# Tuning an antibody Fv against a HicA family toxin

The target is a bacterial type II toxin-antitoxin system HicA family toxin: MLTPTQHTLDKLENLLKSAGYKVRYEKGNFKTGACLLQSSRMIVVNKFSNLESKVQAIAELIRQLEIDNEQLDDKQLAFLQQIRKTELQL

The starting Fv, with heavy (HC) and light (LC) chains each numbered sequentially: VH: QVQLVQSGAEVKKPGASVKVSCKASGYNFRKSYIHWVRQAPGQGLEWMGWIDIFDGSTNYAQKVQGRVTMTADTSTSTAYMDLRSLRSDDTAVYYCARIRPHTGDEVWGQGTTVTVSS VL: DIVMTQTPLSLSVTPGQPASISCKSSQSLQSVLAVPGLYWYLQKPGQPPQLLIYEASKRASGVPDRFSGSGSGTDFTLKISRVEAEDVGIYYCMQYLRQQITFGQGTKVEIK

Predicted structure:
């Protein structure tokens, strides 16, 4: 279980950025998700969601994405494996 | 320069096992996936599975589930594919491949011919 | 499992003429990014497969611009604008979606 802190959110963002994603926070009535915008791989986070919801939504996206291990440093890889193992509990 | 170099050809009898090696060089093997793909004579490509070198996790194709074990030794940068209970229809060229999602950077080994005949 | 169906299975082309190969999947190949997990390979005689196209439309490094890929969802196409002698071999489409890989049957391309 990921602890829903700002530090955890920062680690999730940095992992996505290292994997070649741009992360944006936007206001609106939408679910946090991934898209392509002008060939850029985007993660658009709902700014209105609370910290716990942000952490959970981004972690779920990371489990669904085809993340290239070779773009990550060792600490990020260990964190990615932690994120993937949390999914196995369901 | 990135390379995958495989072990030599093997001739086996039905019921035996074969272990094919795939030695990597020129990149960070420890962080990669290694895929195994085979091709029977005159036939198409058939994916057998992958191993995530970082944590040793594996994912096998249903057709070979229960008969295959994929392993790696990071100290020698070598991946292995062990196929057991061989049948004549396992006769194929076996390839290892470094496949990366979302990039055009991938490398295939030269292939290892495994012949299973009685 | 996702089934990949290529047409035609064999193609004979006069050098310098275009060629087109179709690949259809049994399920949509769109990922969460809406980017197809669709790849094209060329296997030249006596060689391992060589990546040509990834993400349906992106050329791999060193692949000539006469090769182009297109399509989305379940329907994908590889085009060779001018076939050259070095393009002879078997072309495979492949899907890589959520830890599953499936190849098409292959399309043999020959020179007339």
């Amino acid at each position: 279980m990921l602890t829903p802190t700002q530090h955890t959110l920062d680690k999730l963002e940095n992992l996505l950025k290292s994997a070649g994603y741009k992360v944006r926070y936007e206001k609106g009535n939408f679910k946090t998700g991934a898209c392509l915008l002008q060939s850029s791989r985007m993660i658009v986070v709902n700014k209105f969601s609370n910290l716990e919801s942000k952490v959970q939504a981004i972690a779920e996206l990371i489990r669904q994405l085809e993340i290239d291990n070779e773009q990550l440093d060792d600490k990020q890889l260990a964190f990615l494996q932690q994120i993937r193992k949390t999914e196995l509990q369901l | 320069q990135v390379q995958l170099v495989q072990s030599g050809a093997e001739v086996k009898k039905p019921g035996a096992s074969v272990k094919v090696s795939c030695k990597a060089s020129g990149y960070n093997f420890r962080k990669s996936y290694i895929h195994w793909v085979r091709q029977a004579p005159g036939q198409g490509l058939e994916w057998m599975g992958w191993i995530d070198i970082f944590d040793g996790s594996t994912n096998y194709a249903q057709k070979v589930q229960g008969r295959v074990t994929m392993t790696a030794d990071t100290s020698t940068s070598t991946a292995y594919m062990d196929l057991r209970s061989l049948r004549s229809d396992d006769t194929a060229v076996y390839y290892c491949a470094r496949i990366r999602p979302h990039t055009g950077d991938e490398v295939w080994g030269q292939g290892t011919t495994v012949t299973v005949s009685s | 499992d996702i089934v990949m169906t290529q047409t035609p299975l064999s193609l004979s082309v006069t050098p310098g003429q275009p060629a087109s190969i179709s690949c259809k999947s049994s399920q949509s190949l769109q990922s969460v990014l809406a980017v197809p997990g669709l790849y094209w390979y060329l296997q030249k005689p006596g060689q391992p497969p060589q990546l040509l196209i990834y993400e349906a439309s992106k050329r791999a490094s060193g692949v000539p611009d006469r090769f182009s890929g297109s399509g989305s969802g379940t329907d994908f196409t590889l085009k060779i604008s001018r076939v050259e002698a070095e393009d002879v071999g078997i072309y495979y489409c492949m899907q890589y979606l959520r830890q599953q890989i499936t190849f098409g049957q292959g399309t043999k391309v020959e020179i007339k």

All structures and outcomes here come from computation, and none was measured in an experiment.

## 1. HC Y27R + F54Y

What happens when two aromatic residues in CDR-H1 and CDR-H2 change?

Result: The candidate is predicted to bind more tightly and becomes the parent, the design on which further changes are made. HC Y54 lies against target L77 and Q81, as the phenylalanine did. HC R27 makes no lasting contact, but neighbouring HC N28 gains a hydrogen bond to target E70. Either change could be responsible.

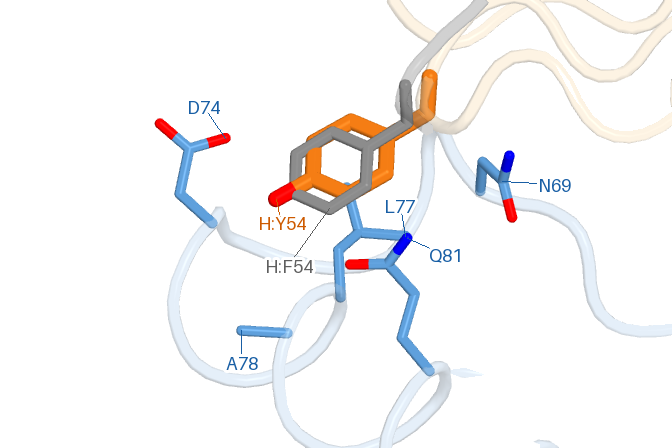
HC F54Y near target L77 and Q81, with the old side chain gray, the new one orange and target residues blue. Throughout, dashed lines are the polar contacts of just the one model drawn; the text counts only contacts that most of the models share.

## 2. LC L29S

Does it matter if a CDR-L1 leucine with no stable target contact becomes serine?

Result: Predicted affinity is higher, and the change joins the parent. The serine also stays off the target, yet HC Y33 gains a hydrogen bond and HC D52 a salt bridge to target R84, suggesting an indirect effect on how the Fv sits.

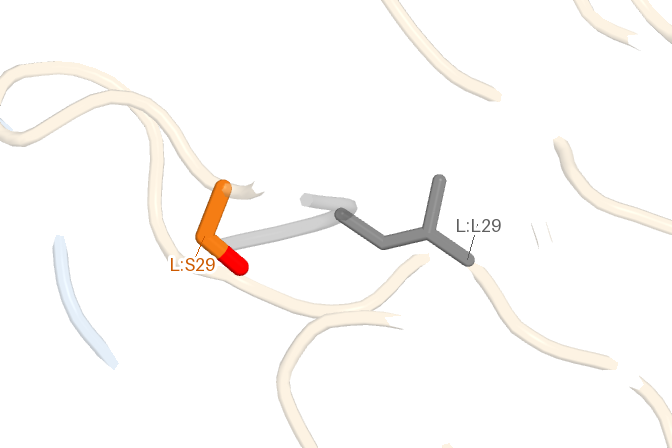
LC L29S, with the old binder laid onto the new pose and no target residue close enough to draw.

## 3. LC V35E + Y96N

How do more polar residues fare at two light-chain packing positions?

Result: The candidate is predicted to bind more weakly, so the parent stays. LC V35 rested against target A34, C35 and R41, whereas glutamate finds no steady partner. LC N96 adds a hydrogen bond to target E66. Lost nonpolar packing may outweigh that gain.

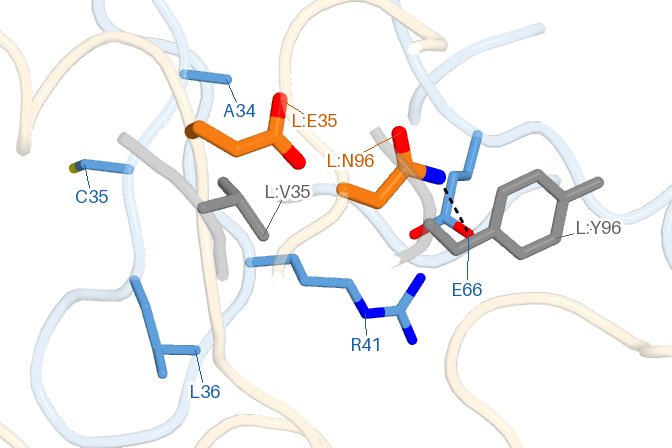
LC V35E + Y96N with target A34, C35, R41 and E66.

## 4. HC P101T + H102P

What if the CDR-H3 proline moves one position along?

Result: Binding is less likely, by the model, and both changes are dropped. HC P101 touched target E66 and D68, but threonine reaches only E66. HC P102 still meets target R41. Moving a proline may also reshape the loop.

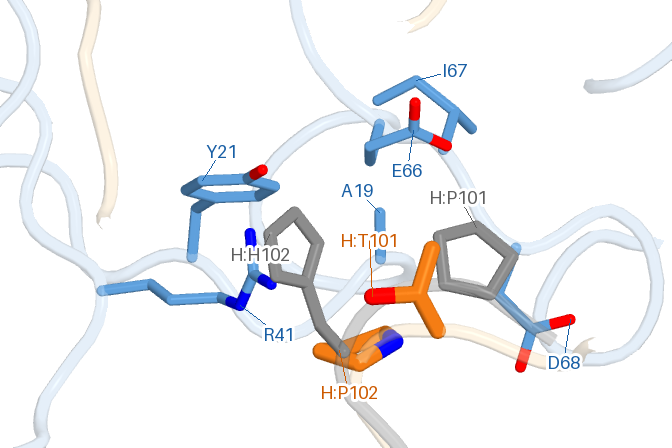
HC P101T + H102P with target R41, E66 and D68.

## 5. HC K31R + D52N + D105E + LC L33I

What do four conservative changes do together?

Result: This candidate is predicted to bind more tightly and becomes the parent. In CDR-H1, R31 keeps the lysine's hydrogen bond to the target L72 backbone, adds one to the N69 backbone and forms a salt bridge with D74. Arginine's broad, charged tip suits such clustered oxygens.

HC N52 retains a hydrogen bond to target N69 but gives up the R84 salt bridge. LC I33 packs like the leucine, and HC E105 has no steady contact. The arginine is a plausible contributor, though its effect is not isolated.

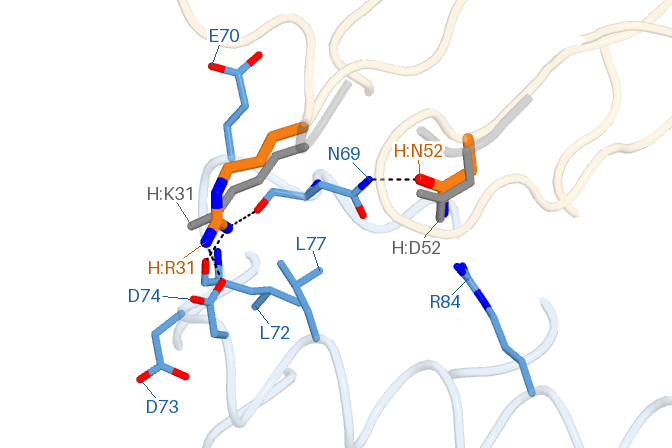
HC K31R + D52N with target N69, L72, D74 and R84.

## 6. LC Y96K

How does a CDR-L3 lysine compare with tyrosine beside target E66?

Result: Predicted affinity is far lower, and tyrosine stays. Lysine forms a salt bridge with target E66, but LC V32 loses target K31, and LC V35 loses target A34 and C35. The aromatic ring may support CDR-L1 packing in a way that neither lysine nor asparagine can.

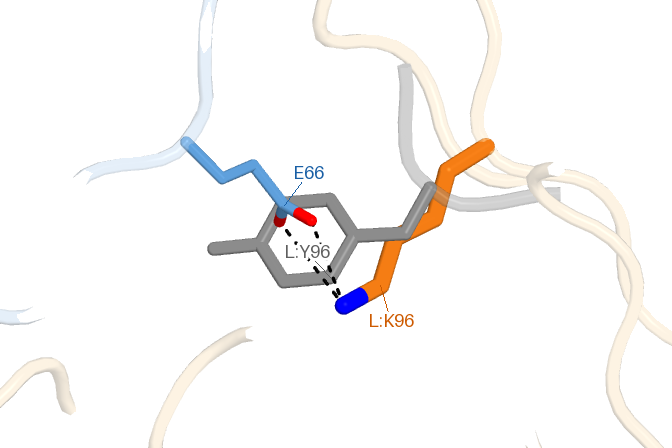
LC Y96K beside target E66.

## 7. HC D55N + R100S + H102N + LC A34V

What follows from neutral polar residues in the heavy loops and a larger residue in CDR-L1?

Result: The candidate is predicted to bind much more weakly and is set aside. HC S100 loses the arginine's salt bridges to target D68 and E70, and LC V34 loses backbone pairing with target A34. New hydrogen bonds from HC N102 apparently cannot compensate.

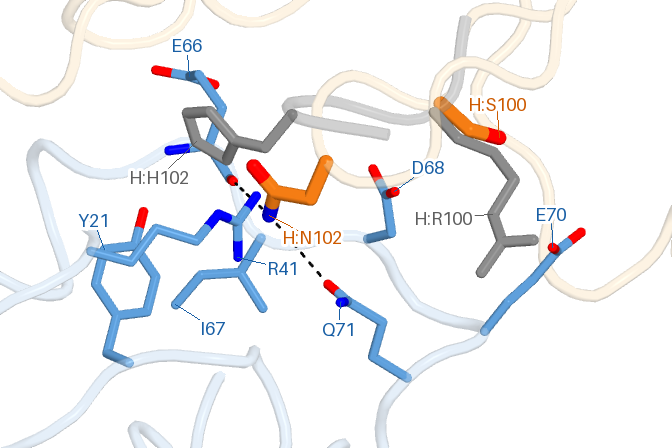
HC R100S + H102N with target R41, D68, E70 and Q71.

## 8. LC L97N

What if a CDR-L3 leucine at the interface edge turns polar?

Result: The model makes binding far less likely, so leucine remains. Both residues only graze target E66, but nearby LC Q99 loses its hydrogen bonds to target R63, E66 and R84. The leucine may hold the loop in position.

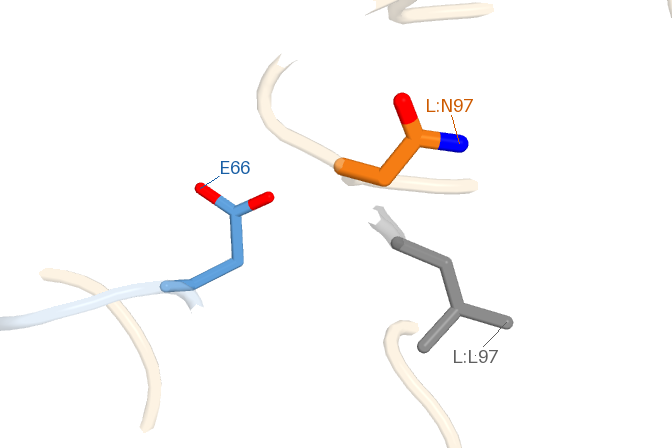
LC L97N near target E66.

## 9. LC P36L + Y96K

How does LC K96 behave alongside a change to the CDR-L1 proline?

Result: Predicted affinity is much lower, and neither change is kept. The salt bridge to target E66 forms again, while LC residue 36 shifts from target L36 to R41. LC V32 loses its backbone hydrogen bond with target A34, suggesting a displaced loop.

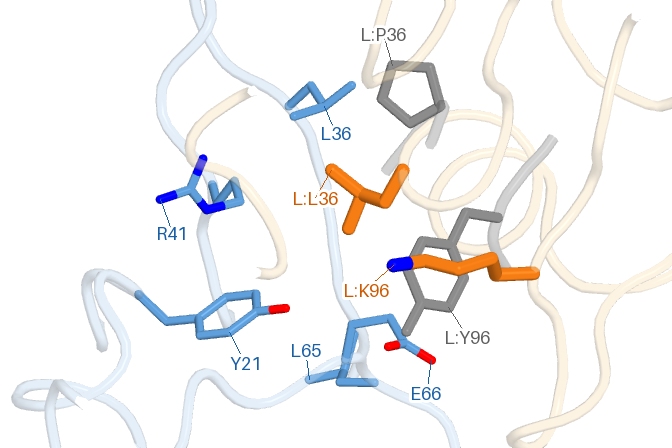
LC P36L + Y96K with target L36, R41 and E66.

## 10. HC H102P + LC V35I + P36L + Y96K

What happens when a proline and an isoleucine join that pair?

Result: The candidate is predicted to bind far more weakly than the parent, which stays. LC I35 contacts target L36 instead of A34 and C35. HC P102 loses the histidine's hydrogen bond to the target E66 backbone, consistent with proline having no donor. The individual costs cannot be separated here.

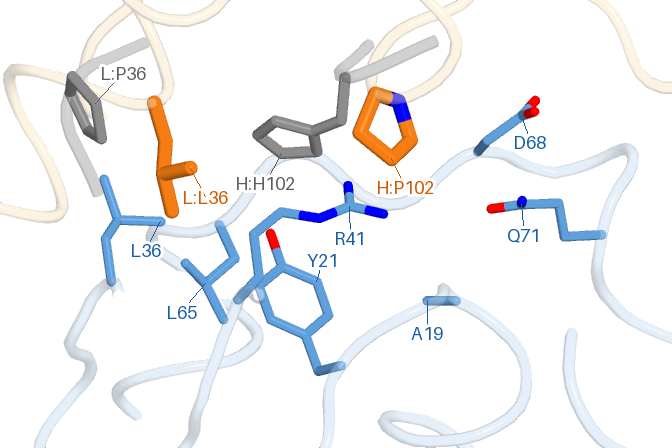
HC H102P + LC P36L with target Y21, L36 and R41.

## 11. HC Y54L + R98Y + R100Y + LC R98S

What comes of exchanging three arginines and a tyrosine?

Result: Binding is far less likely, by the model, and the candidate is discarded. Its placement is too uncertain to describe new contacts. In the parent, HC R98 pairs with target E70 and HC R100 with D68 and E70, so lost charge pairing is a reasonable but unconfirmed explanation.

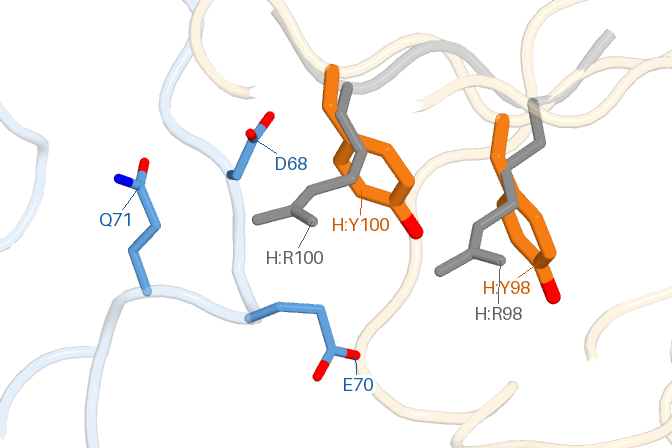
HC R98Y + R100Y with target D68, E70 and Q71.

## 12. HC G104T + LC L38F

What does extra bulk do at two positions off the contact surface?

Result: Predicted affinity is lower, and the parent stands. Neither new residue engages the target, but HC N28 and R31 lose hydrogen bonds to target E70 and N69, respectively. Other CDR-H1 contacts appear, hinting at an indirect rearrangement.

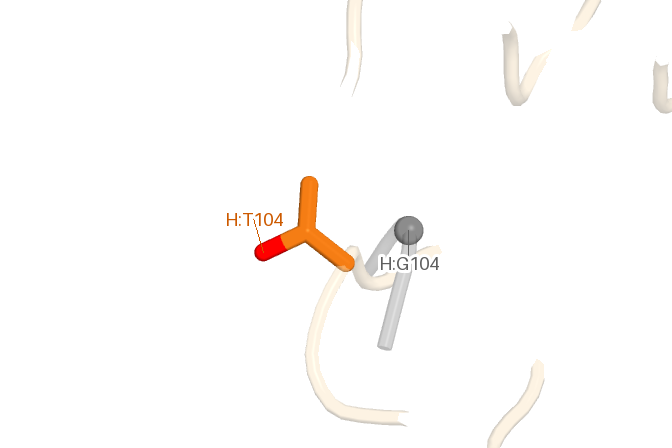
HC G104T, with no target residue close enough to draw.

## 13. LC A56G

Does removing a methyl group from CDR-L2 matter?

Result: Predicted affinity is essentially unchanged, and the parent keeps its alanine. Neither residue has a lasting target contact, and the rest of the interface holds.

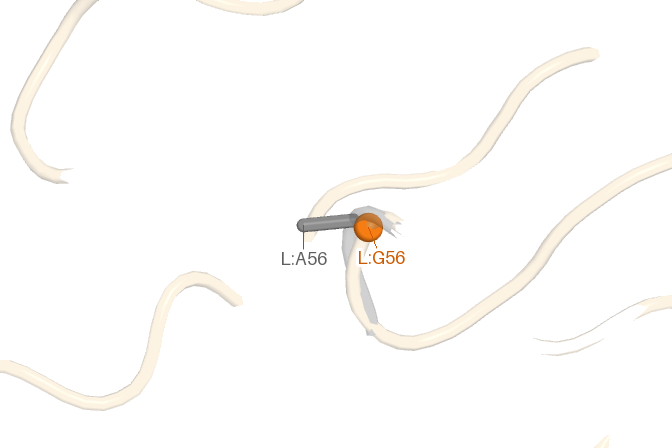
LC A56G, with no target residue within drawing range.

## 14. HC S32T + Y33I + N52S + P101A

How does the Fv respond to changes across all three heavy loops?

Result: It is predicted to bind much more weakly, so none carries forward. HC I33 lacks the hydroxyl for tyrosine's hydrogen bond to target R84, and HC R31 loses its hold on target N69. These losses may matter more than HC S52 and A101, which preserve their predecessors' contacts.

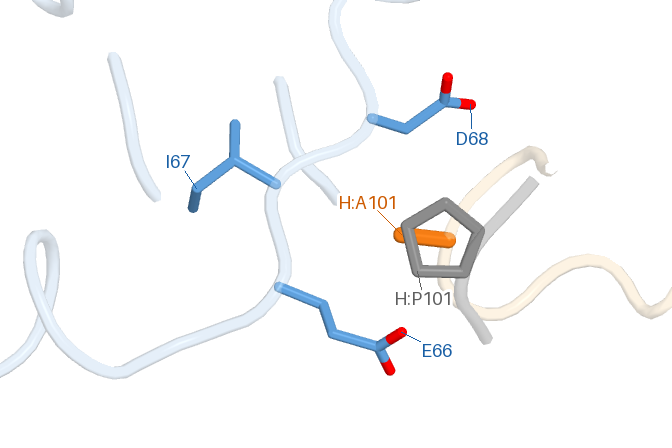
HC P101A with target E66, I67 and D68.

## 15. LC P36L

What does this CDR-L1 change do alone?

Result: Predicted affinity is far lower, and proline stays. Leucine touches target R41 as well as L36, yet LC V32 loses its packing against target K31 and its backbone bond with target A34. Proline's rigidity probably helps align that backbone.

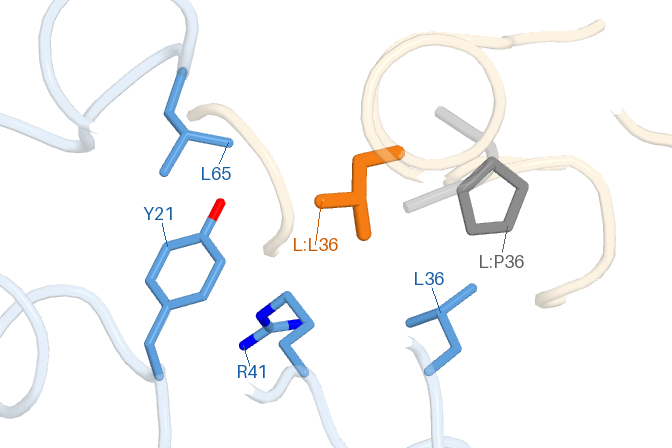
LC P36L with target Y21, L36, R41 and L65.

## 16. LC S31P + P36L

What if a proline enters earlier in the same loop?

Result: The candidate is predicted to bind more weakly, though by less than with LC P36L alone, and is not kept. LC P31 has no steady contact, while LC Q30 gains a hydrogen bond to target Q64. The backbone bond between LC V32 and target A34 is still missing.

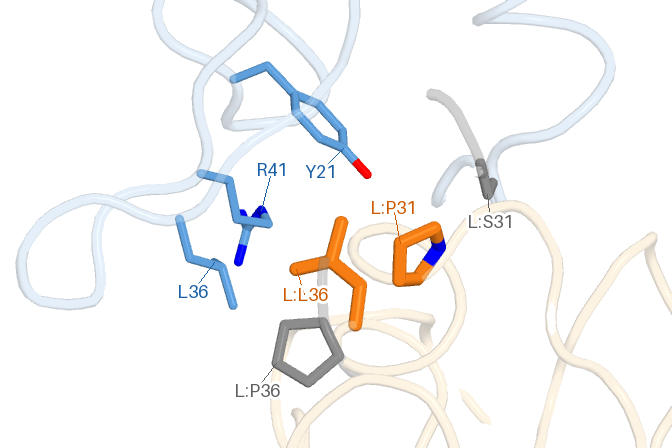
LC S31P + P36L with target Y21, L36 and R41.

## 17. LC Q99A

What happens when this CDR-L3 glutamine is shortened?

Result: The candidate is much less likely to bind, by the model, so glutamine remains. LC Q99 hydrogen-bonds to target R84 and the R63 backbone, and through its own backbone to target E66. Alanine keeps none of these, suggesting that the long polar side chain anchors the loop.

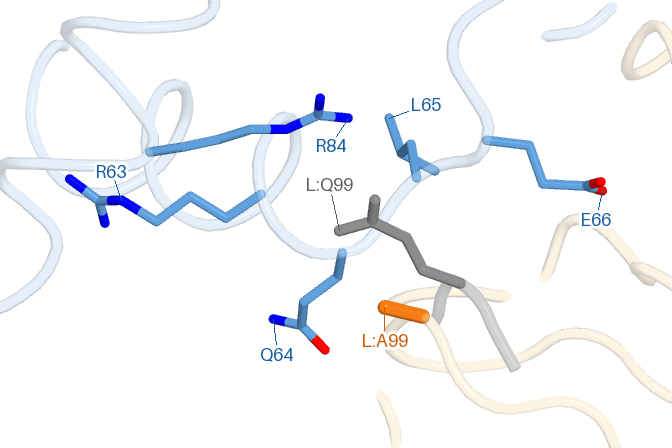
LC Q99A with target R63, E66 and R84.

## 18. HC R31Q + LC V35M + K58N + Q99Y

How does tyrosine fare there, together with three other changes?

Result: Predicted affinity is far lower, and the parent is retained. LC Y99 still hydrogen-bonds to target E66 and R84. However, HC Q31 loses arginine's bonds to target N69, L72 and D74, and LC N58 loses the hydrogen bond to the target S39 backbone. LC M35 also repacks, so no single change can be blamed.

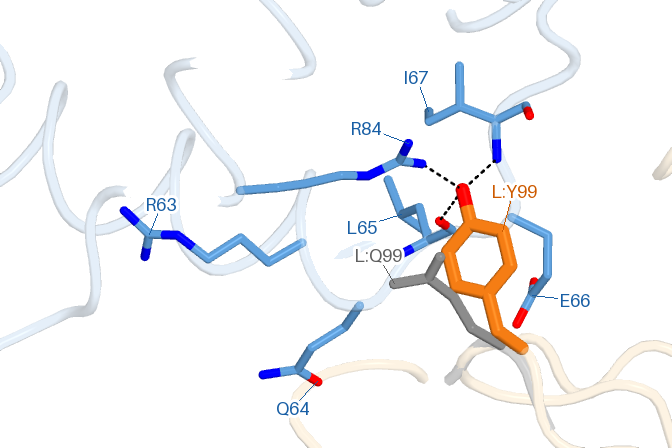
LC Q99Y with target L65, E66, I67 and R84.

## What the target wants from a binder

The best design is candidate 5, predicted to bind far more tightly than the start, with a confidently modelled interface. It carries HC Y27R + K31R + D52N + F54Y + D105E and LC L29S + L33I.

Its sequence: VH: QVQLVQSGAEVKKPGASVKVSCKASGRNFRRSYIHWVRQAPGQGLEWMGWINIYDGSTNYAQKVQGRVTMTADTSTSTAYMDLRSLRSDDTAVYYCARIRPHTGEEVWGQGTTVTVSS VL: DIVMTQTPLSLSVTPGQPASISCKSSQSSQSVIAVPGLYWYLQKPGQPPQLLIYEASKRASGVPDRFSGSGSGTDFTLKISRVEAEDVGIYYCMQYLRQQITFGQGTKVEIK

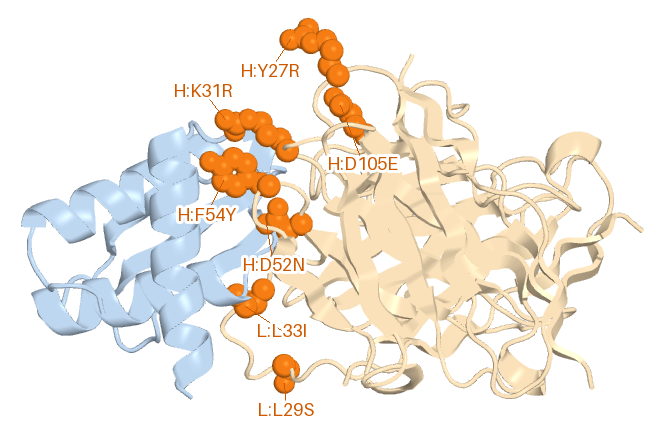
The final complex, with the target pale blue, the binder pale orange and side chains that differ from the start as orange spheres.

The predictions favor arginines at HC 31, 98 and 100, facing the target's acidic D68, E70 and D74. Around them, HC N28, Y33, N52 and H102 supply hydrogen bonds, and aromatic HC Y54 covers target L77. Support for these comes from contacts and combined changes.

On the light chain, they favor a nonpolar run from V32 to P36, with backbone pairing to target A34, and an acidic LC E55 opposite target R41. Single changes argue most clearly for proline at LC 36, tyrosine at 96, leucine at 97, a hydrogen-bonding glutamine at 99 and serine over leucine at 29.

By the model, avoid stripping positive charge from the heavy loops, or trading residues that appear to shape the light loops for an extra contact, even a salt bridge.